Side-chain substitutions in a nanobody against a mercury transport protein

The starting design was a 119-residue nanobody (VHH) modelled against the periplasmic component of a mercuric transport protein from Betaproteobacteria. All structures and outcomes here are predictions of the interface and its quality, with no experiment behind them.

Target sequence: MRNILMIAATNLWVSVALAGAPQTVTLDVKNMYCDLCPVTVRKSLEHVPGVAEAKVDFAQKTATVKFDPDRATAAVLVKATTDAGFPSAVHK

Starting nanobody: QVQLQESGGGLVQAGGSLRLSCAASGIVSRHSVRAWYRQTPGKQRERIAIIQSDGKTYYVDSVKGRFTISRDDAKNTMYLQMNSLIPEDTAVYYCNLLQALDGDVYQFWGRGTQVTVSS

Residues are numbered sequentially along each chain, without an antibody numbering scheme. Target residues are always labelled as such, and all others belong to the nanobody.

CDR1 and CDR2 sat against a target loop. H31 and Q52 hydrogen-bonded to target D35, while V33, I50 and Q52 surrounded target C34, and Y58 rested on target Y33. CDR3 covered the adjoining helix, with L98, A100 and V105 around target L36 and D104 in a salt bridge with target K43. Q107 and framework residue Y37 hydrogen-bonded to the backbone of target A84 and G85, respectively.

Each variant was built on the baseline, the best design up to that point, and compared with it.

1. S32N/V33P/D104V was computed to be strongly unfavorable. No reliable pose emerged. V33 had lain against target C34 and L36, whereas S32 only grazed target L36. Proline may have distorted CDR1, and valine could not replace the salt bridge of D104, but these effects were not separated.

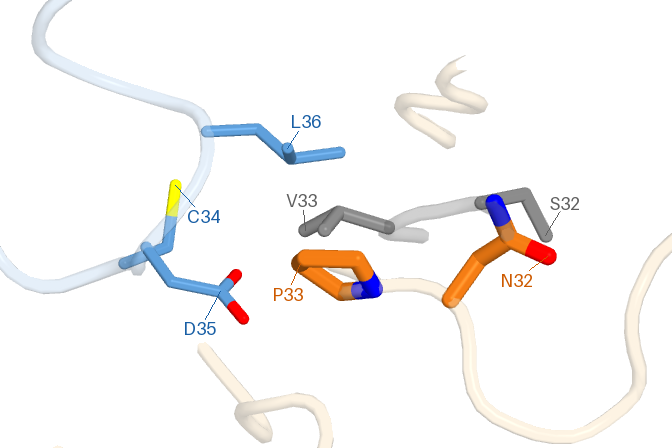
V33P and S32N near target C34, D35 and L36, with old side chains gray, new ones orange and target residues blue. These views use one predicted model apiece and draw its polar contacts as dashes; a bond that most other predictions lack is treated as absent in the text.

2. A100I/Q107H was far inferior by the score. The model could not place the nanobody with confidence. Isoleucine may have crowded the spot where alanine met target L36, or the rigid histidine ring may have missed the backbone of target A84.

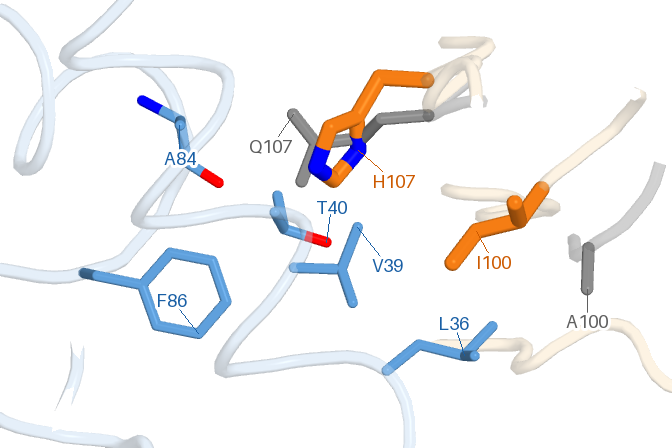
Q107H and A100I with target L36, T40 and A84.

3. For H31K/Q52G, the computed effect was very unfavorable. K31 lost histidine's hydrogen bond to target D35 and only brushed target L36, while G52 made no lasting contact. Lysine's positive charge evidently did not make up for the lost hold on this acidic loop.

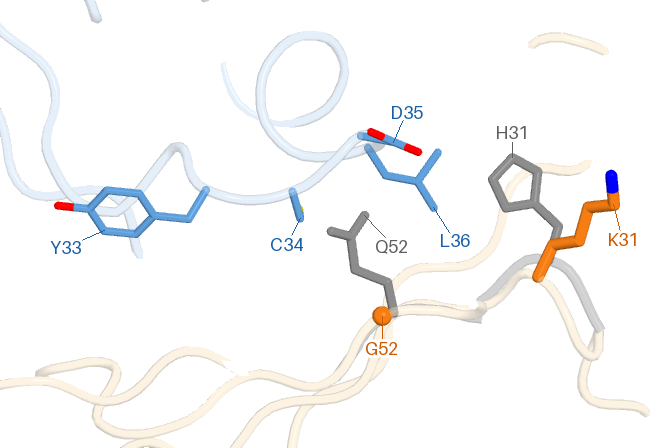
Q52G and H31K beside target C34, D35 and L36.

4. Y58V/D104Y scored as inferior. The shorter V58 no longer reached target Y33, and neutral Y104 traded the salt bridge for a glancing touch on target K43. A100 also slipped off target L36.

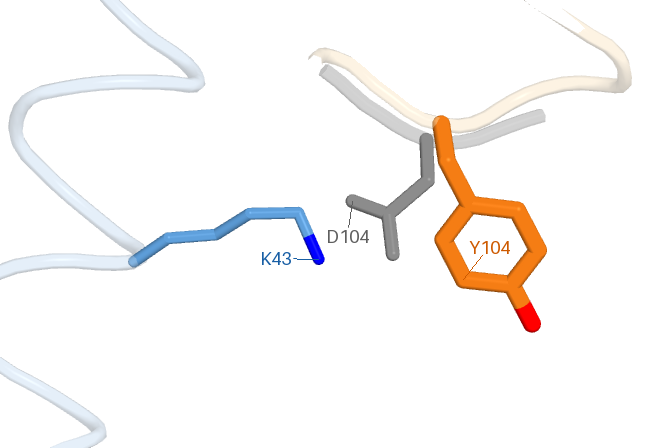
D104Y next to target K43.

5. Y58M/Q107Y came out far inferior by the score. Its pose was too uncertain to read. It removed the ring lying on target Y33 and introduced one where glutamine had bonded to target A84, possibly too tight a space for tyrosine.

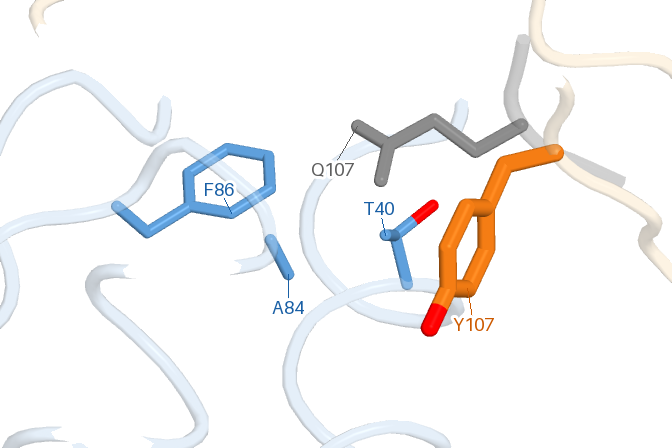
Q107Y with target T40, A84 and F86.

6. The calculation rated V33L/I50W highly unfavorable. Both original side chains had touched target C34, and both replacements were larger. Crowding around the cysteine is plausible, though there was no dependable pose to confirm it.

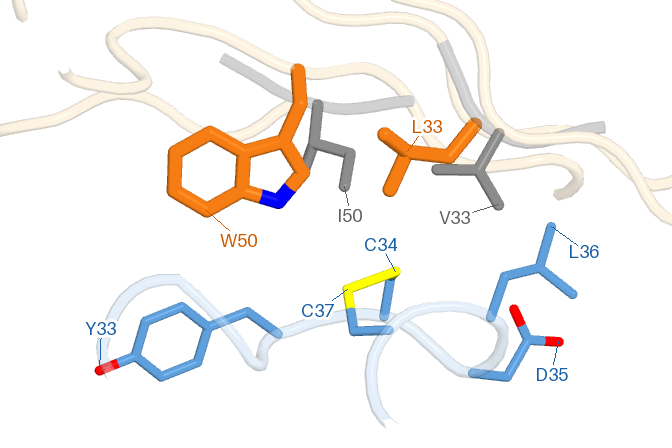
V33L and I50W around target C34, D35 and L36.

7. I50K/Y58L/L98T was much inferior by the score. No convincing complex formed in the model. The variant put a charge where I50 had met target C34, removed the ring from target Y33, and shortened the side chain covering target L36 and T40. Any of these could have spoiled the packing.

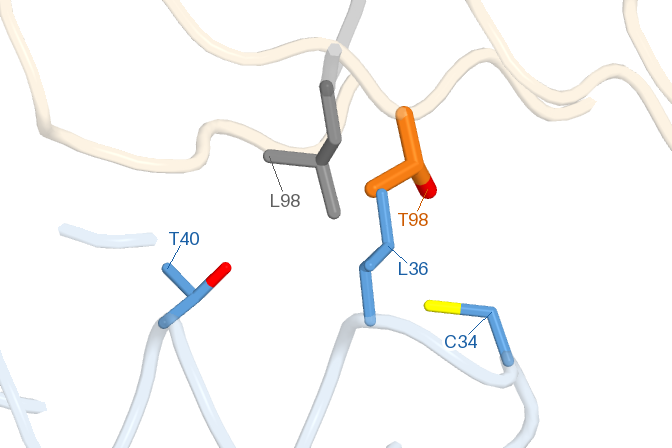
L98T near target C34, L36 and T40.

8. V33Y/D104S was computed to be unfavorable. The new tyrosine kept valine's contacts and added a hydrogen bond to target D35, but I50 and Q52 lost target C34, perhaps displaced by the ring. Q52 also lost its bond to the target D35 backbone, and S104 gave up the salt bridge.

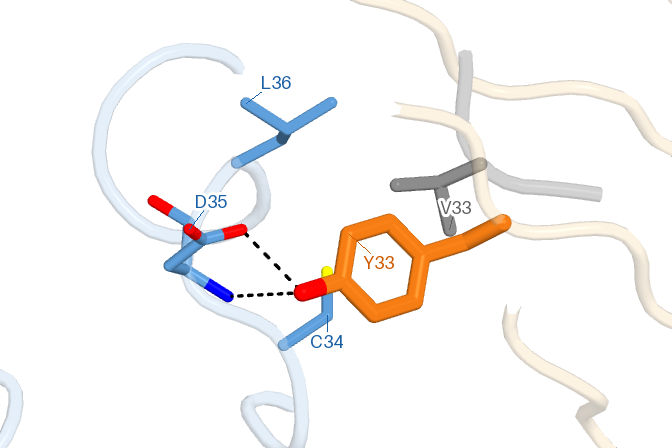
V33Y against target C34, D35 and L36.

9. R30S/Q107N proved superior by the score and became the baseline. Asparagine, one carbon shorter than glutamine, kept the backbone hydrogen bond to target A84 and also settled against target T40. That fit may explain the gain, although R30S, which made no steady contact before or after, could have acted indirectly. Q52 lost its bond to target D35 but in this baseline bonded to the backbone of target Y33.

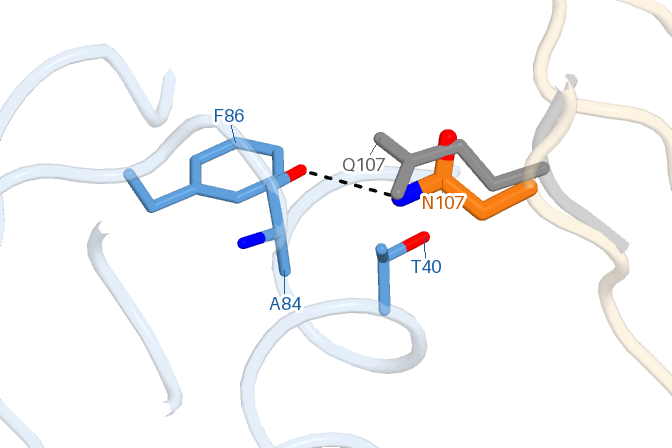
Q107N with target T40, A84 and F86.

10. D104E/N107G was computed to be markedly unfavorable. The pose became unreliable. Glutamate preserved the charge facing target K43 but lengthened its reach, and glycine removed the side chain that had engaged target T40 and A84. Keeping the charge was not enough in this pairing.

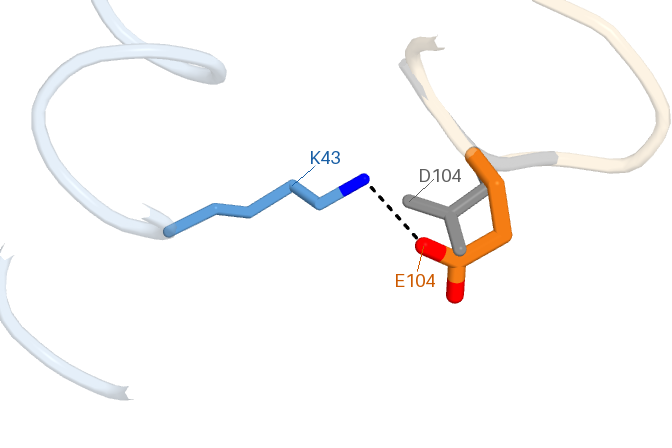
D104E beside target K43.

11. By the score, S32N/L98N was far inferior. N32, like serine, only skimmed target L36. N98 gained a hydrogen bond to target T40 but lost target L36, as did A100 and V105. This suggests that a polar contact was a poor exchange for hydrophobic cover of that leucine.

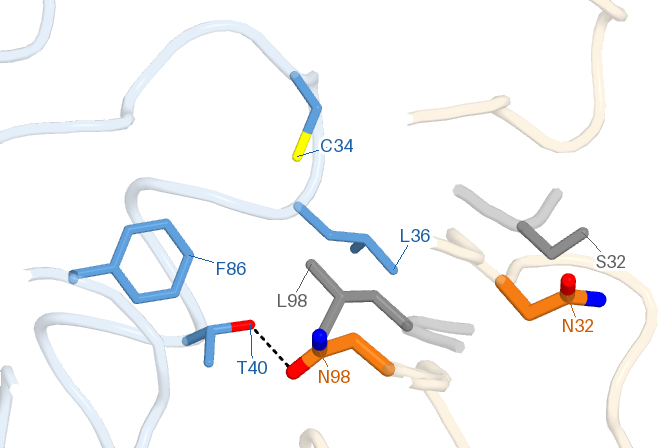
L98N and S32N with target L36, T40 and F86.

12. Q52M/L98W gave a strongly unfavorable result in the calculation. No trustworthy pose was found. Methionine lacked the amide that had bonded to the target Y33 backbone, and tryptophan may have been too bulky for leucine's place against target L36 and T40.

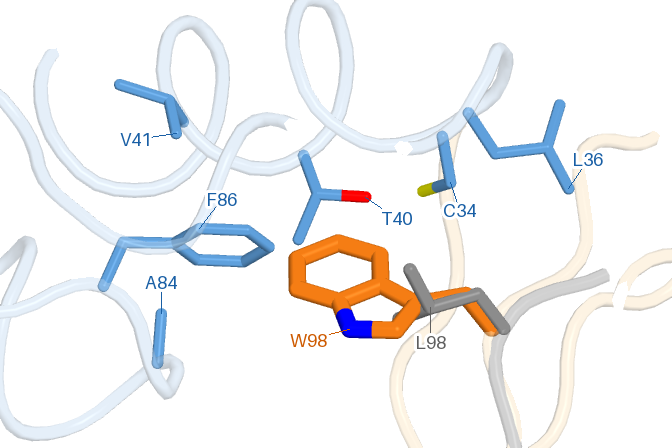
L98W laid onto the earlier design's pose, among target L36, T40, V41 and F86.

13. Q52L/Q99S was computed to be about neutral, so the baseline stood. L52 still touched target C34 without a hydrogen bond, though I50 lost that contact. Position 99 remained marginal to target L36. The hydrogen bond from position 52 therefore appeared dispensable.

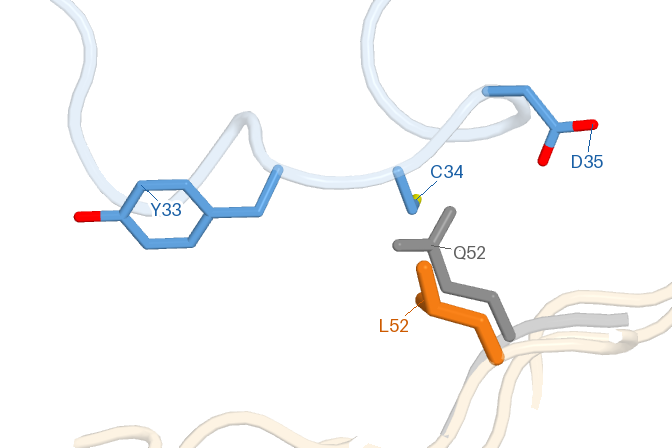
Q52L near target Y33, C34 and D35.

14. S32P/Y58D scored about level with the baseline and was not kept. Neither new residue held a target contact, H31 let go of target D35 and L36, and L98 left target T40. S53 gained a hydrogen bond to target D35, but the contacts do not fully explain why so much loss was tolerated.

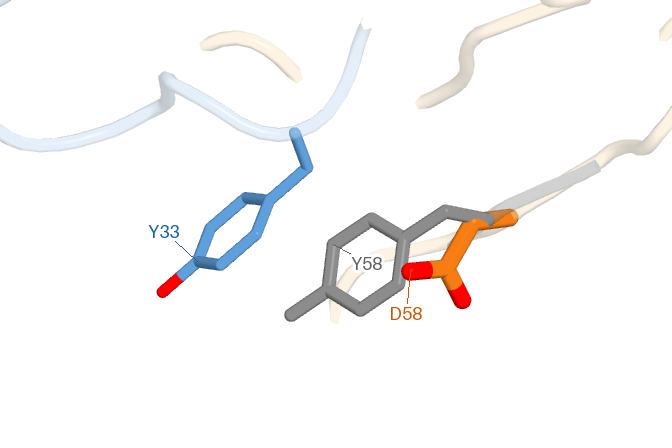
Y58D with target Y33.

15. Y58H/L101I/N107Q made little difference to the score, leaving the baseline in place. Histidine took over the contact with target Y33, and position 101 stayed clear of the target. Q107 kept the bond to target A84 but lost target T40, a loss perhaps offset by Q52 regaining its bond to target D35.

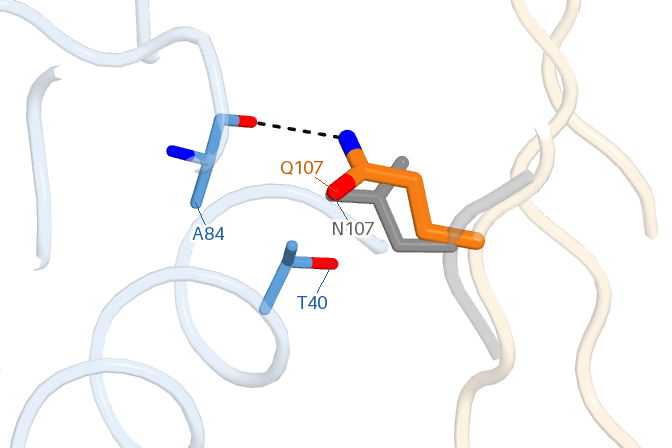
N107Q beside target T40 and A84.

16. Q52E/Y58K was computed to be favorable and was carried forward. E52 stayed on target C34, and K58 lay against target Y33, as lysine's long chain can do on an aromatic ring. However, E52 lost the bond to the target Y33 backbone and brought a like charge near target D35, while Q44 left target T82. The contacts give no clear reason for the improvement.

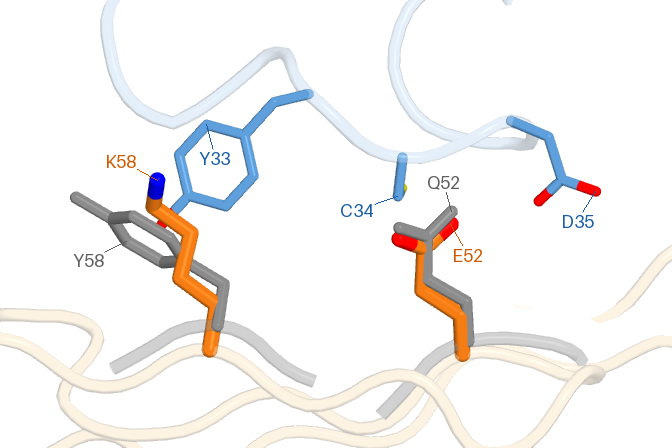
Q52E and Y58K with target Y33, C34 and D35.

17. K58E/N107R turned out far inferior by the score. The model settled on no firm pose. The variant reversed the charge beside target Y33 and replaced a compact amide with a long cation, which may not have fitted between target T40 and A84.

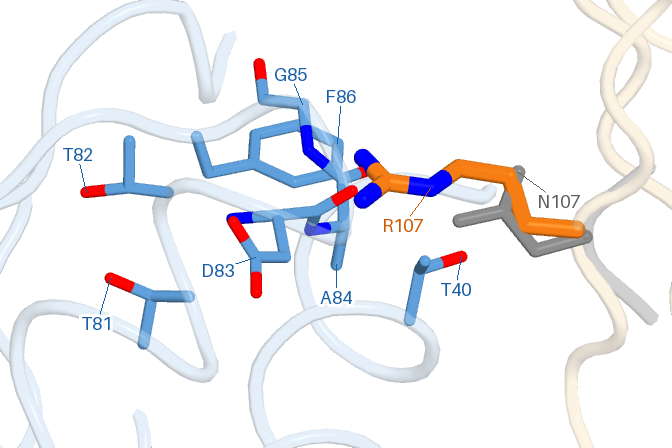
N107R laid onto the earlier design's pose, near target T40, A84 and F86.

18. S32Y/L98I/Q99D was superior by the score and replaced the baseline. I98 kept target L36 and T40 and added target F86, while Y32 made only a light touch and D99 none. Q44 met target T82 and P87, although I50 left target C34 and V105 left target L36. Isoleucine's branched shape is a plausible source of the gain, but it was not tested alone.

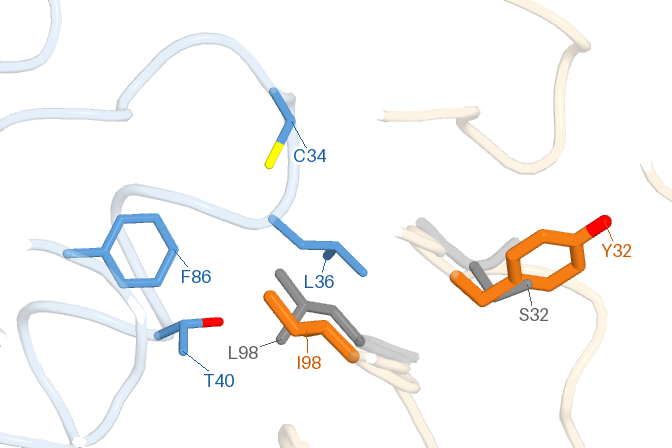
L98I and S32Y with target L36, T40 and F86.

Variant 18 was the best design overall, carrying R30S/S32Y/Q52E/Y58K/L98I/Q99D/Q107N. It was far superior to the start by the score, and its interface was predicted with confidence. In this model E52 also hydrogen-bonded to the backbone of target D35.

Final nanobody: QVQLQESGGGLVQAGGSLRLSCAASGIVSSHYVRAWYRQTPGKQRERIAIIESDGKTKYVDSVKGRFTISRDDAKNTMYLQMNSLIPEDTAVYYCNLIDALDGDVYNFWGRGTQVTVSS

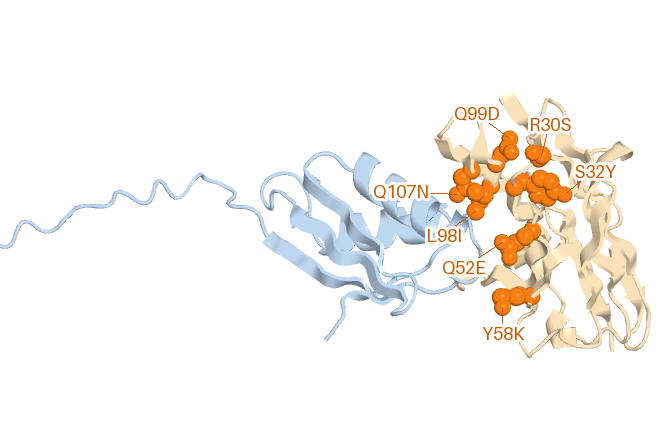
The whole final complex, with the target pale blue, the nanobody pale orange and side chains that differ from the start as orange spheres.

For this target, the predictions favor close hydrophobic cover of target C34 and L36, flanked by polar contacts. That means valine at 33, alanine at 100 and a medium aliphatic residue at 98, where the best design's isoleucine also reached target F86. They favor histidine at 31 for target D35, aspartate at 104 for target K43, and an amide at 107 for the target A84 backbone, with asparagine adding target T40. The unvaried framework residues Y37, R47 and W109 held target G85 and N31. Positions 52 and 58 were more permissive, with glutamate and lysine the preferred pair.

The predictions argue against extra bulk at 33, 50, 98 and 100, polar residues at 98, replacing D104, and rings, arginine or glycine at 107. Because every variant combined substitutions, these preferences remain inferences about individual positions.